Student: Which surface of the target does this antibody cover?

Tutor: A patch of loops and neighbouring strands on a choline-binding protein from Lactobacillaceae. The structures, and every effect on binding we discuss, come from computation rather than experiment.

Student: The target sequence is: MLKGILSKIMISGTLLVGLMSATAFASTWTISQENVSDSGRWSTLGSSNTKTTNDNDASFNGDALPNWKGYNVKLINSKLEARSSKTGLYLDKTSYAGNNSGLVGYGYYADVRSAPSEPNFSNVKLHFSADHK

The starting antibody Fv is: VH: DVQLQESGPSLVKPSQTLSLTCSVTGDSVETSDYSWIRKFPGNRLEYMGYVFSNGGTYYNPSLKSRISITRDTSKNQYYLDLNSVTTEDTATYYCANYTLSYWGQGTLVTVSA VL: DIVLTQSPATLSVTPGNSVSLSCRASQSIDKDLHWYQQKSHESPRLLIKYANILESGIPSRFSGSGSGTDFTLSINSVETEDFGMYFCQQSEEHLLTFGGGTKLEIK

Modelled complex:
């Protein structure tokens, strides 16, 4: 009986790791690669970034932007629902999207689109954060 | 040019699964995103969902528990499955690319006992 | 959901005259608004993308304007081939939505 309880408690040690995870974490960057359609339509889920602050914006920086006509970006949740305003995405330059409605402790994603006049599909690489960086 | 062609049954009984195929030529389901739209009697258009080039999907929340969109990249086709249909699912079904710049001819599906 | 309200529901016009069709969004969608034509027994045809960009192969008598919540499709000197249904559609969010349509018919 005691060994079974301790085994359940040891398995529940994941909860203790989870409680330690309730400690505030420093905000991080996440690298995401995304297939971006032609003609300015929004992409889908890439890599997730966990929001760790109550910052009212999100941070985006382009690492590889194949098409020169430009890109927009915004923060979304796993259901592809917007969690920020949109902003420009630029090569090697951080931009910020306001109206961040993300919640601390949850994972968020970058949603990327090409310019309206863009004829080409592209694979985009960026780093982003659901927090102000 | 991109061409899209719907195929499948024109009559489905209530509670059955409606299954449609879209055949794509002139483009690839691996490098482009594709969608399903339906038009009800009375000219109301409803976006049903899409499959992304990476295989991910997005579904209209009103259909979430009943809809599945899949693809077969070797045949360059994608598919609609709509479960548990009722007479209210009677509509003309269209396949289209994600930007809705290319549409199939549409196929009328009637749900009737 | 973003609701698109089109008006009027029906518009009767004599060929040669000009018309304007309205689409109003329930919230700002910037310029993420597109216009389609659907004639009887045909599939929808994209006319205007992103409020004011004419799709390749569409006659220049079609034009679009607006931003935010109010959008207009204009047809200068309507031709007999232009009669049919017109729909607006938004792409601001992944849940794409359509307006209820305007029927353009001969007066």
């Amino acid at each position: 009986m005691l060994k079974g309880i301790l085994s359940k408690i040891m398995i529940s040690g994941t909860l203790l790791v989870g409680l330690m995870s309730a400690t505030a974490f420093a905000s991080t960057w996440t690298i995401s690669q995304e297939n971006v359609s032609d003609s300015g339509r929004w992409s889908t889920l890439g890599s997730s970034n966990t929001k760790t602050t109550n910052d009212n914006d999100a941070s985006f920086n382009g690492d590889a932007l194949p098409n020169w006509k430009g890109y927009n970006v915004k923060l979304i949740n796993s259901k592809l629902e917007a969690r920020s305003s949109k902003t420009g995405l630029y090569l090697d330059k951080t931009s910020y999207a306001g109206n961040n409605s993300g919640l601390v402790g949850y994972g968020y994603y970058a949603d990327v689109r090409s310019a309206p006049s863009e004829p080409n599909f592209s694979n985009v690489k960026l780093h982003f954060s659901a927090d102000h960086k | 040019d991109v061409q899209l062609q719907e195929s499948g049954p024109s009559l489905v009984k209530p509670s059955q699964t409606l299954s449609l195929t879209c055949s794509v030529t002139g483009d690839s389901v691996e490098t482009s995103d594709y969608s399903w739209i339906r038009k009800f009697p009375g000219n109301r258009l409803e976006y049903m969902g899409y499959v992304f080039s990476n295989g991910g999907t997005y579904y209209n929340p009103s259909l979430k528990s009943r809809i599945s969109i899949t693809r077969d990249t070797s045949k360059n086709q994608y598919y609609l499955d709509l479960n548990s249909v009722t007479t209210e699912d009677t509509a003309t079904y269209y396949c289209a690319n994600y930007t809705l710049s290319y549409w199939g001819q549409g196929t009328l599906v009637t749900v009737s006992a | 959901d973003i609701v698109l309200t089109q008006s009027p529901a029906t518009l009767s016009v004599t060929p040669g005259n000009s018309v304007s069709l309205s689409c109003r969004a329930s919230q700002s969608i910037d310029k993420d608004l597109h216009w389609y034509q659907q004639k009887s027994h045909e599939s929808p045809r994209l006319l205007i993308k992103y409020a004011n960009i004419l799709e390749s192969g569409i006659p220049s008598r079609f034009s679009g304007s607006g931003s935010g919540t109010d959008f207009t499709l204009s047809i200068n000197s309507v031709e007999t081939e232009d009669f049919g249904m017109y729909f607006c559609q938004q792409s601001e969010e992944h849940l794409l939505t359509f307006g209820g349509g305007t029927k353009l018919e001969i007066k």

Tutor: We number sequentially along each chain, with H: for heavy, L: for light and no prefix for the target.

Student: The first candidate has phenylalanine in place of H:Tyr98 and tryptophan in place of L:Ser91. Both original residues touch Arg41, and the tyrosine hydrogen-bonds to it and to Trp42's backbone. Predicted gain, loss or no change?

Tutor: A large loss. Both replacements touch Arg41, but those hydrogen bonds vanish, as does L:Asp32's salt bridge to Lys86. The missing hydroxyl or crowding by tryptophan could be responsible.

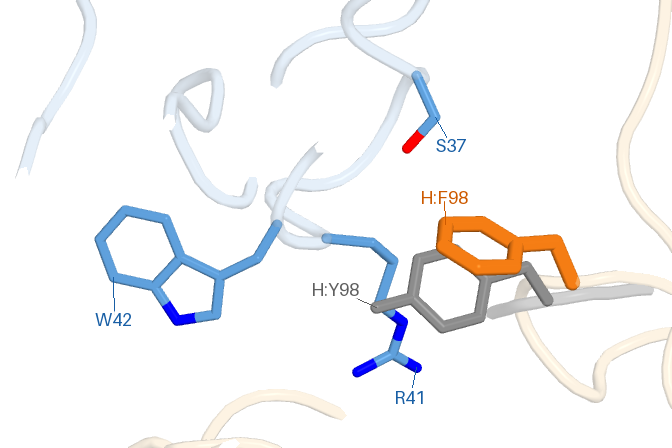
Phenylalanine in place of H:Tyr98 near Ser37, Arg41 and Trp42, with the old side chain gray, the new one orange and target residues blue. Only one of the repeated predictions is pictured each time, with dashes for its possible hydrogen bonds; the discussion ignores those that don't recur across predictions.

Student: Take arginine in place of H:Ser32 and tryptophan in place of H:Tyr34, both in CDR-H1, where neither has a steady target contact. What are they likely to do to binding?

Tutor: Likely enhance it, so this becomes the current lead. The arginine forms a salt bridge with Asp38, while the tryptophan makes no steady contact. The pose shifts, bringing H:Asp33 against Ser37, Ser39 and Arg41. Charge pairing plausibly helps, though neither mutation is tested alone.

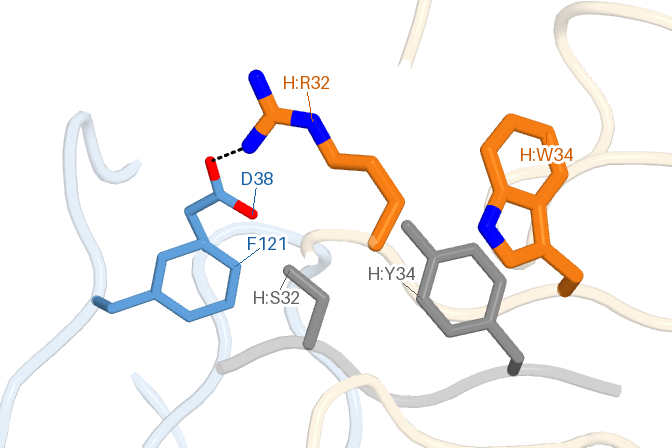
Arginine in place of H:Ser32 and tryptophan in place of H:Tyr34, with Asp38 and Phe121.

Student: H:Tyr50 now rests against Arg41, and H:Tyr98 against Ser39 and Arg41. Is predicted binding impaired by phenylalanine in place of the former and lysine in place of the latter?

Tutor: Yes, severely. The phenylalanine loses contact. The lysine reaches Trp42's backbone, but puts a positive charge beside Arg41, which may be unfavorable.

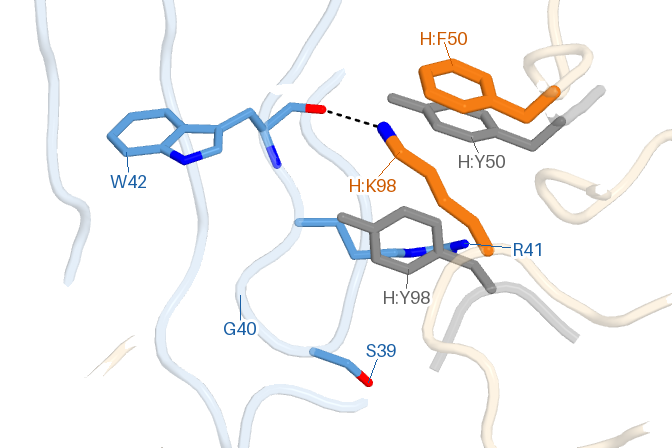
Lysine in place of H:Tyr98 and phenylalanine in place of H:Tyr50, with Ser39, Gly40, Arg41 and Trp42.

Student: Consider serine in place of both H:Phe52, which lies against Arg41 and Thr44, and L:Asn52, which has no steady contact. Is binding predicted to be stronger than the current lead's?

Tutor: No, it roughly matches, and the lead stays. H:Ser52 only grazes Arg41, and L:Ser52 stays clear of the target. The ring seems dispensable in this pose.

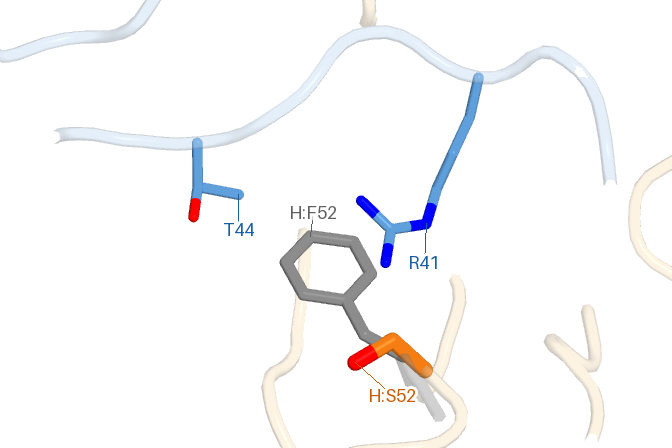
Serine in place of H:Phe52, with Arg41 and Thr44.

Student: L:Asp32 forms salt bridges with Lys86 and Arg113. L:His94 touches Trp42 and Leu80, and hydrogen-bonds to Asp111 and Ser43's backbone. Do glutamate in place of the aspartate and isoleucine in place of the histidine strengthen or weaken the modelled complex?

Tutor: They weaken it greatly. Glutamate keeps only Arg113, and isoleucine only Leu80. Isoleucine's side chain cannot hydrogen-bond, and the longer acid may fit poorly between the two positive residues.

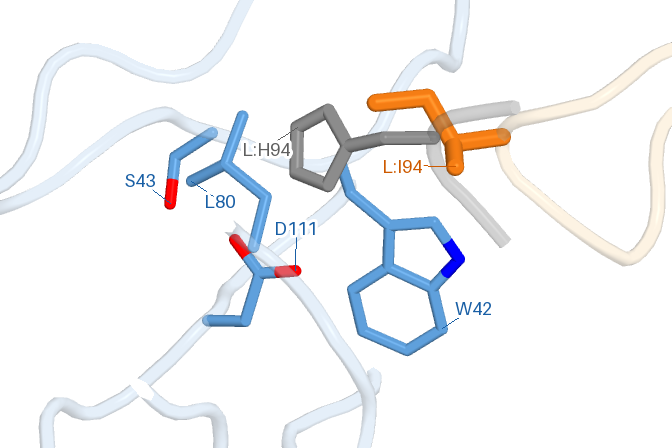
Isoleucine in place of L:His94, with Trp42, Ser43, Leu80 and Asp111.

Student: H:Asp33 hydrogen-bonds to Ser37 and Ser39 and pairs with Arg41, while L:Glu93 just brushes Trp42, Lys74 and Ala82. Do tryptophan in place of H:Asp33 and serine in place of L:Glu93 make a better predicted binder?

Tutor: Yes, and it becomes the lead. The pose shifts, and tryptophan hydrogen-bonds to Asn35 while covering Val36, Ser37, Arg41, Trp42, Ser43 and Phe121. The serine has no steady contact. Broad packing probably outweighs the lost salt bridge.

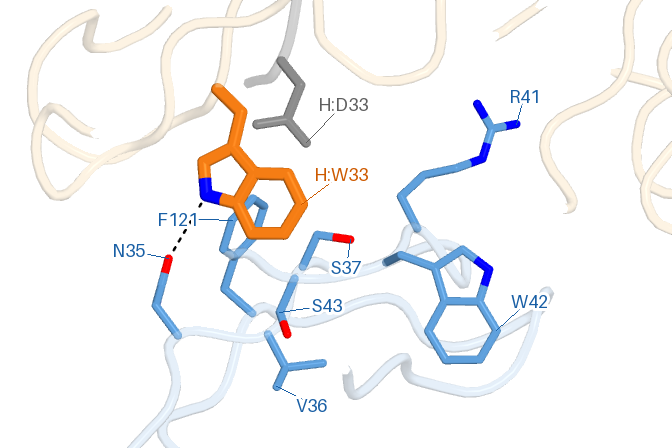
Tryptophan in place of H:Asp33, with Asn35, Val36, Ser37, Arg41, Trp42, Ser43 and Phe121.

Student: Now tryptophan in place of H:Phe52, currently against Ser43 and Thr44, and leucine in place of L:Ile53, which lacks steady contacts. Gain, loss or no change in the prediction?

Tutor: Loss. The new tryptophan keeps only Thr44, and the leucine barely reaches Pro116. H:Trp33 loses its Asn35 hydrogen bond and its packing with Arg41 and Trp42, so the larger ring may be jostling it.

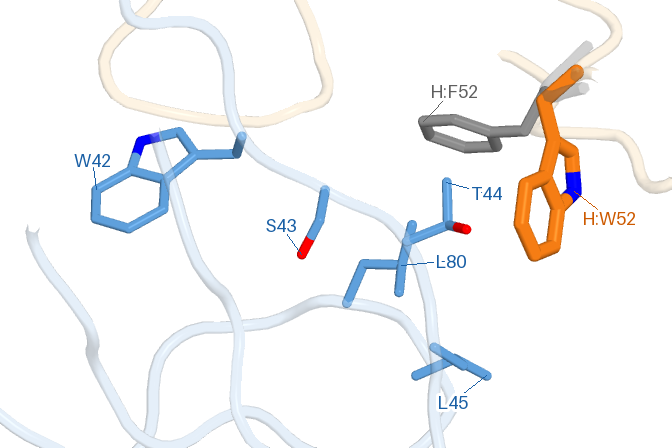
Tryptophan in place of H:Phe52, with Trp42, Ser43, Thr44, Leu45 and Leu80.

Student: H:Tyr58 touches Leu80, and L:Ser91 touches Arg41. What are phenylalanine in place of H:Tyr58 and glutamate in place of L:Ser91 likely to do to binding?

Tutor: Likely diminish it sharply. Phenylalanine keeps Leu80 and glutamate gains a salt bridge with Arg41, though L:Glu92 loses its backbone hydrogen bond to Trp42. These contacts hardly explain so large a drop; burying a bigger, charged group may be costly.

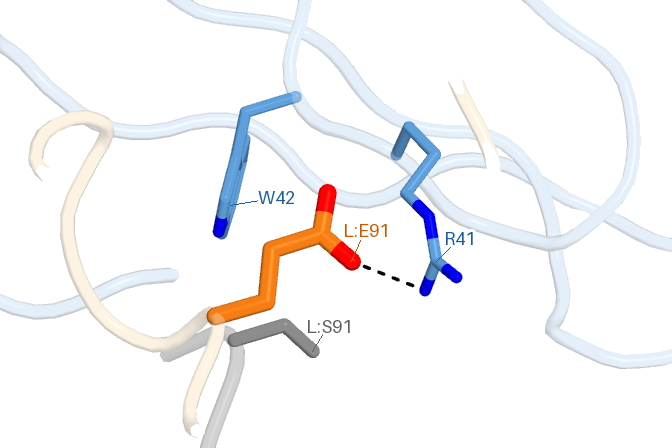
Glutamate in place of L:Ser91, with Arg41 and Trp42.

Student: Is predicted binding impaired by leucine in place of H:Trp33, with its broad contact from Asn35 to Phe121, and threonine in place of H:Asn54, which skims Thr44 and Leu45?

Tutor: Yes, badly. Leucine scarcely reaches Ser37, threonine has no steady contact, and H:Ser53 loses its hydrogen bond to Asn35. Being hydrophobic is apparently not enough at H:33.

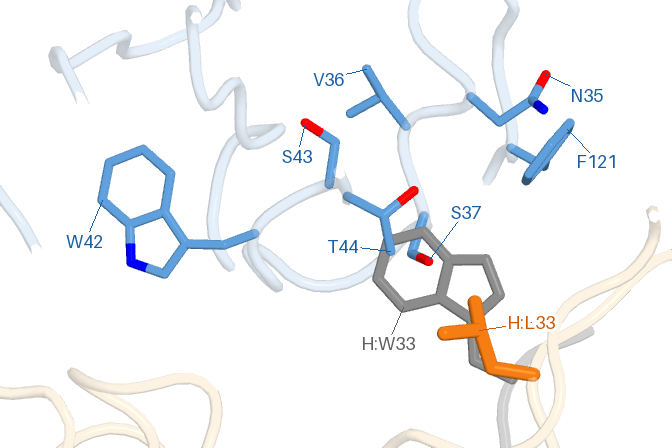
Leucine in place of H:Trp33, with Asn35, Val36, Ser37, Trp42, Ser43, Thr44 and Phe121.

Student: Suppose we repeat threonine in place of H:Asn54, with phenylalanine in place of H:Trp33. Does predicted binding beat the current lead's?

Tutor: No, it weakens, though less than with leucine. Phenylalanine retains Ser37 and Phe121. These two candidates differ only at H:33, which suggests that a flat ring recovers part of tryptophan's packing.

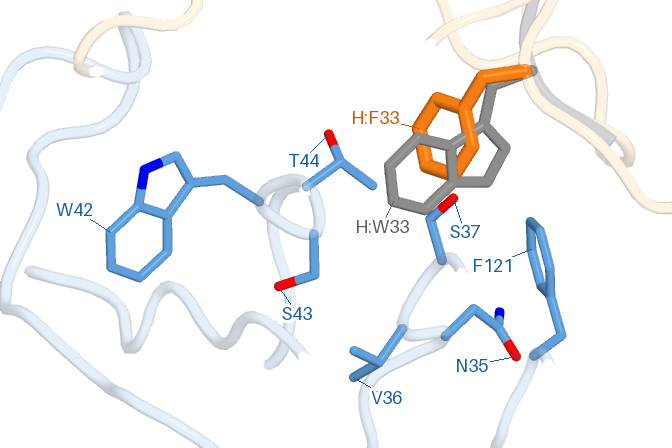
Phenylalanine in place of H:Trp33, with Asn35, Val36, Ser37, Trp42, Ser43, Thr44 and Phe121.

Student: H:Tyr58 still touches Leu80. H:Tyr98 now contacts Ser37, Arg41 and Phe121 and hydrogen-bonds to Asp38. Do arginine in place of H:Tyr58 and leucine in place of H:Tyr98 strengthen or weaken the modelled complex?

Tutor: They weaken it considerably. Arginine still meets Leu80, but leucine holds only Arg41, through packing and a backbone hydrogen bond. Tyrosine's reach and hydroxyl are probably missed, and a charge may suit Leu80 poorly.

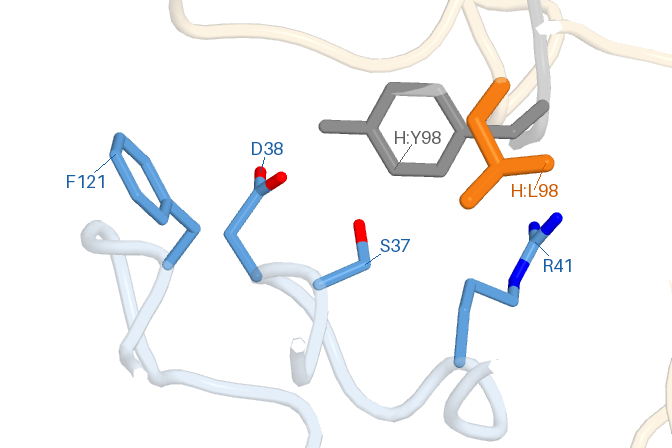
Leucine in place of H:Tyr98, with Ser37, Asp38, Arg41 and Phe121.

Student: Neither H:Gly56 nor L:Glu55 steadily touches the target. Do phenylalanine in place of the glycine and methionine in place of the glutamate make a better predicted binder?

Tutor: Yes, and this takes over as lead. The phenylalanine, in CDR-H2, settles against Leu45 and Leu80, while methionine makes no steady contact. The pose shifts: H:Tyr47 hydrogen-bonds to Arg41, and H:Trp33 moves off Arg41 and Trp42 onto Thr44. Covering two leucines is the likeliest benefit, although the mutations aren't separated.

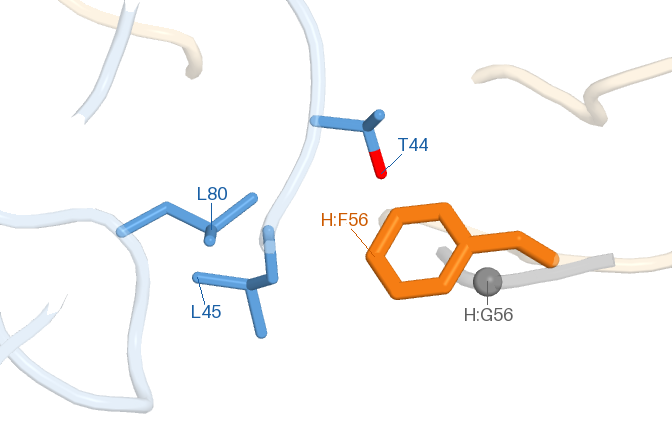
Phenylalanine in place of H:Gly56, with Thr44, Leu45 and Leu80.

Student: What about asparagine in place of L:Asp32, which pairs with Arg113, and glycine in place of L:Leu96, which lies against Arg41? Predicted gain, loss or no change?

Tutor: A large loss. No reliable pose emerges, so the new contacts are unknown. Removing a negative charge and a supporting side chain could each contribute.

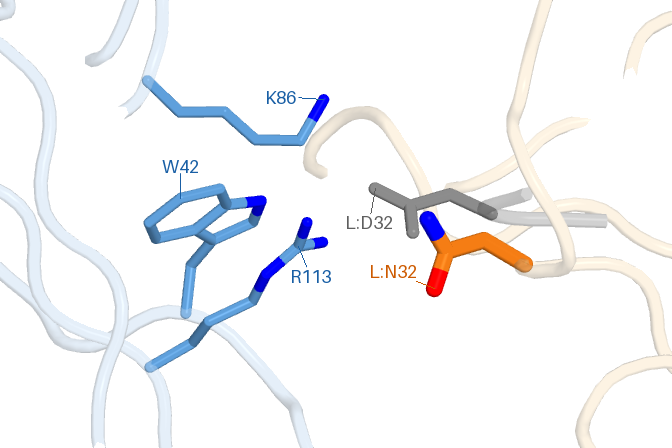
Asparagine in place of L:Asp32, with Trp42, Lys86 and Arg113.

Student: H:Trp33 now covers Asn35, Val36, Ser37, Ser43, Thr44 and Phe121. H:Tyr98 touches Ser37 and hydrogen-bonds to Arg41 and Trp42. What are threonine in place of H:Trp33 and asparagine in place of H:Tyr98 likely to do to binding?

Tutor: Likely diminish it greatly. Threonine only grazes Arg41. Asparagine hydrogen-bonds to Ser37 and Asp38, but that apparently cannot replace the packing of two aromatic side chains.

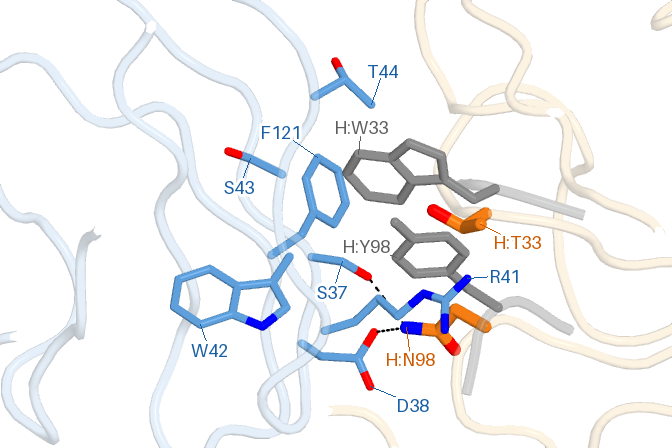
Asparagine in place of H:Tyr98 and threonine in place of H:Trp33, with Ser37, Asp38, Arg41, Trp42, Ser43, Thr44 and Phe121.

Student: Is predicted binding impaired by aspartate in place of that same H:Trp33, restoring the starting residue, and alanine in place of L:Leu96, beside Arg41?

Tutor: Yes, heavily. Aspartate regains its bonds to Ser37, Ser39 and Arg41, but alanine loses contact and H:Phe52 leaves Asn35 and Phe121. Again, polar bonds seem a poor trade for lost packing.

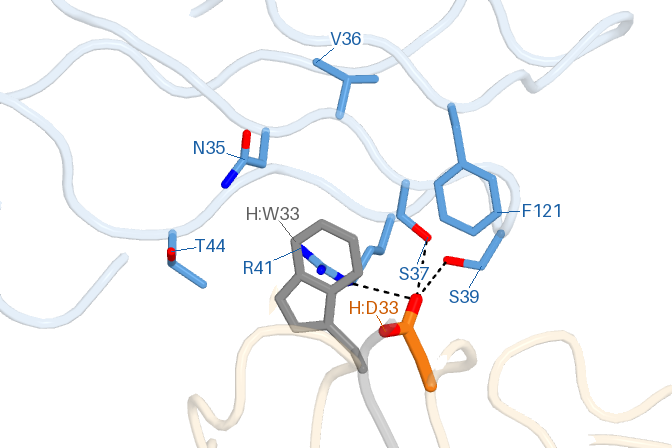
Aspartate in place of H:Trp33, with Asn35, Val36, Ser37, Ser39, Arg41, Thr44 and Phe121.

Student: Which design comes out best overall?

Tutor: The lead carrying H:Arg32, H:Trp33, H:Trp34, H:Phe56, L:Met55 and L:Ser93. It is predicted to bind far better than the start, with a confidently modelled interface.

Its sequence is: VH: DVQLQESGPSLVKPSQTLSLTCSVTGDSVETRWWSWIRKFPGNRLEYMGYVFSNGFTYYNPSLKSRISITRDTSKNQYYLDLNSVTTEDTATYYCANYTLSYWGQGTLVTVSA VL: DIVLTQSPATLSVTPGNSVSLSCRASQSIDKDLHWYQQKSHESPRLLIKYANILMSGIPSRFSGSGSGTDFTLSINSVETEDFGMYFCQQSESHLLTFGGGTKLEIK

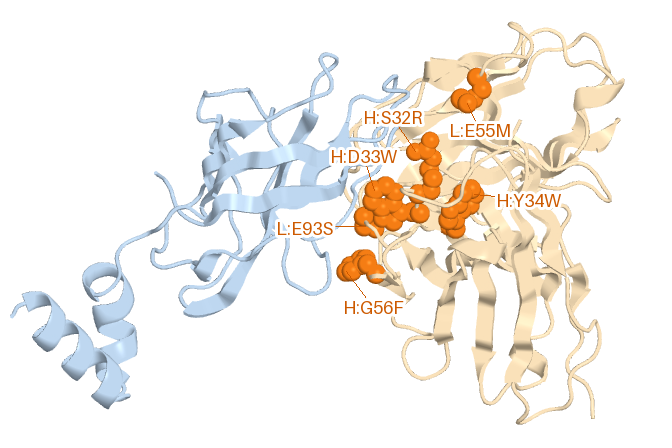
The whole final complex, with the target pale blue, the binder pale orange and side chains that differ from the start as orange spheres.

Student: So what does this target want from a binder?

Tutor: The predictions favor aromatic coverage from the heavy chain: tryptophan at H:33 across the Asn35 to Thr44 stretch and Phe121, phenylalanine at H:56 over Leu45 and Leu80, and tyrosine at H:58 beside Leu80. Around Arg41, they favor tyrosines at H:47, H:98 and L:50, offering hydrogen bonds, with leucine at L:96 for packing.

On the light chain, they favor acids at L:30, L:32 and L:92 facing Lys86, Arg113 and Lys74 respectively, and histidine at L:94 bonding to Ser43 and Asp111.

They disfavor shrinking H:33 or L:96, replacing H:Tyr98, L:Asp32 or L:His94, and enlarging L:Ser91 or H:Phe52. Because the mutations come in pairs, those warnings are inferences. An extra salt bridge to Arg41 is no guarantee of better predicted binding.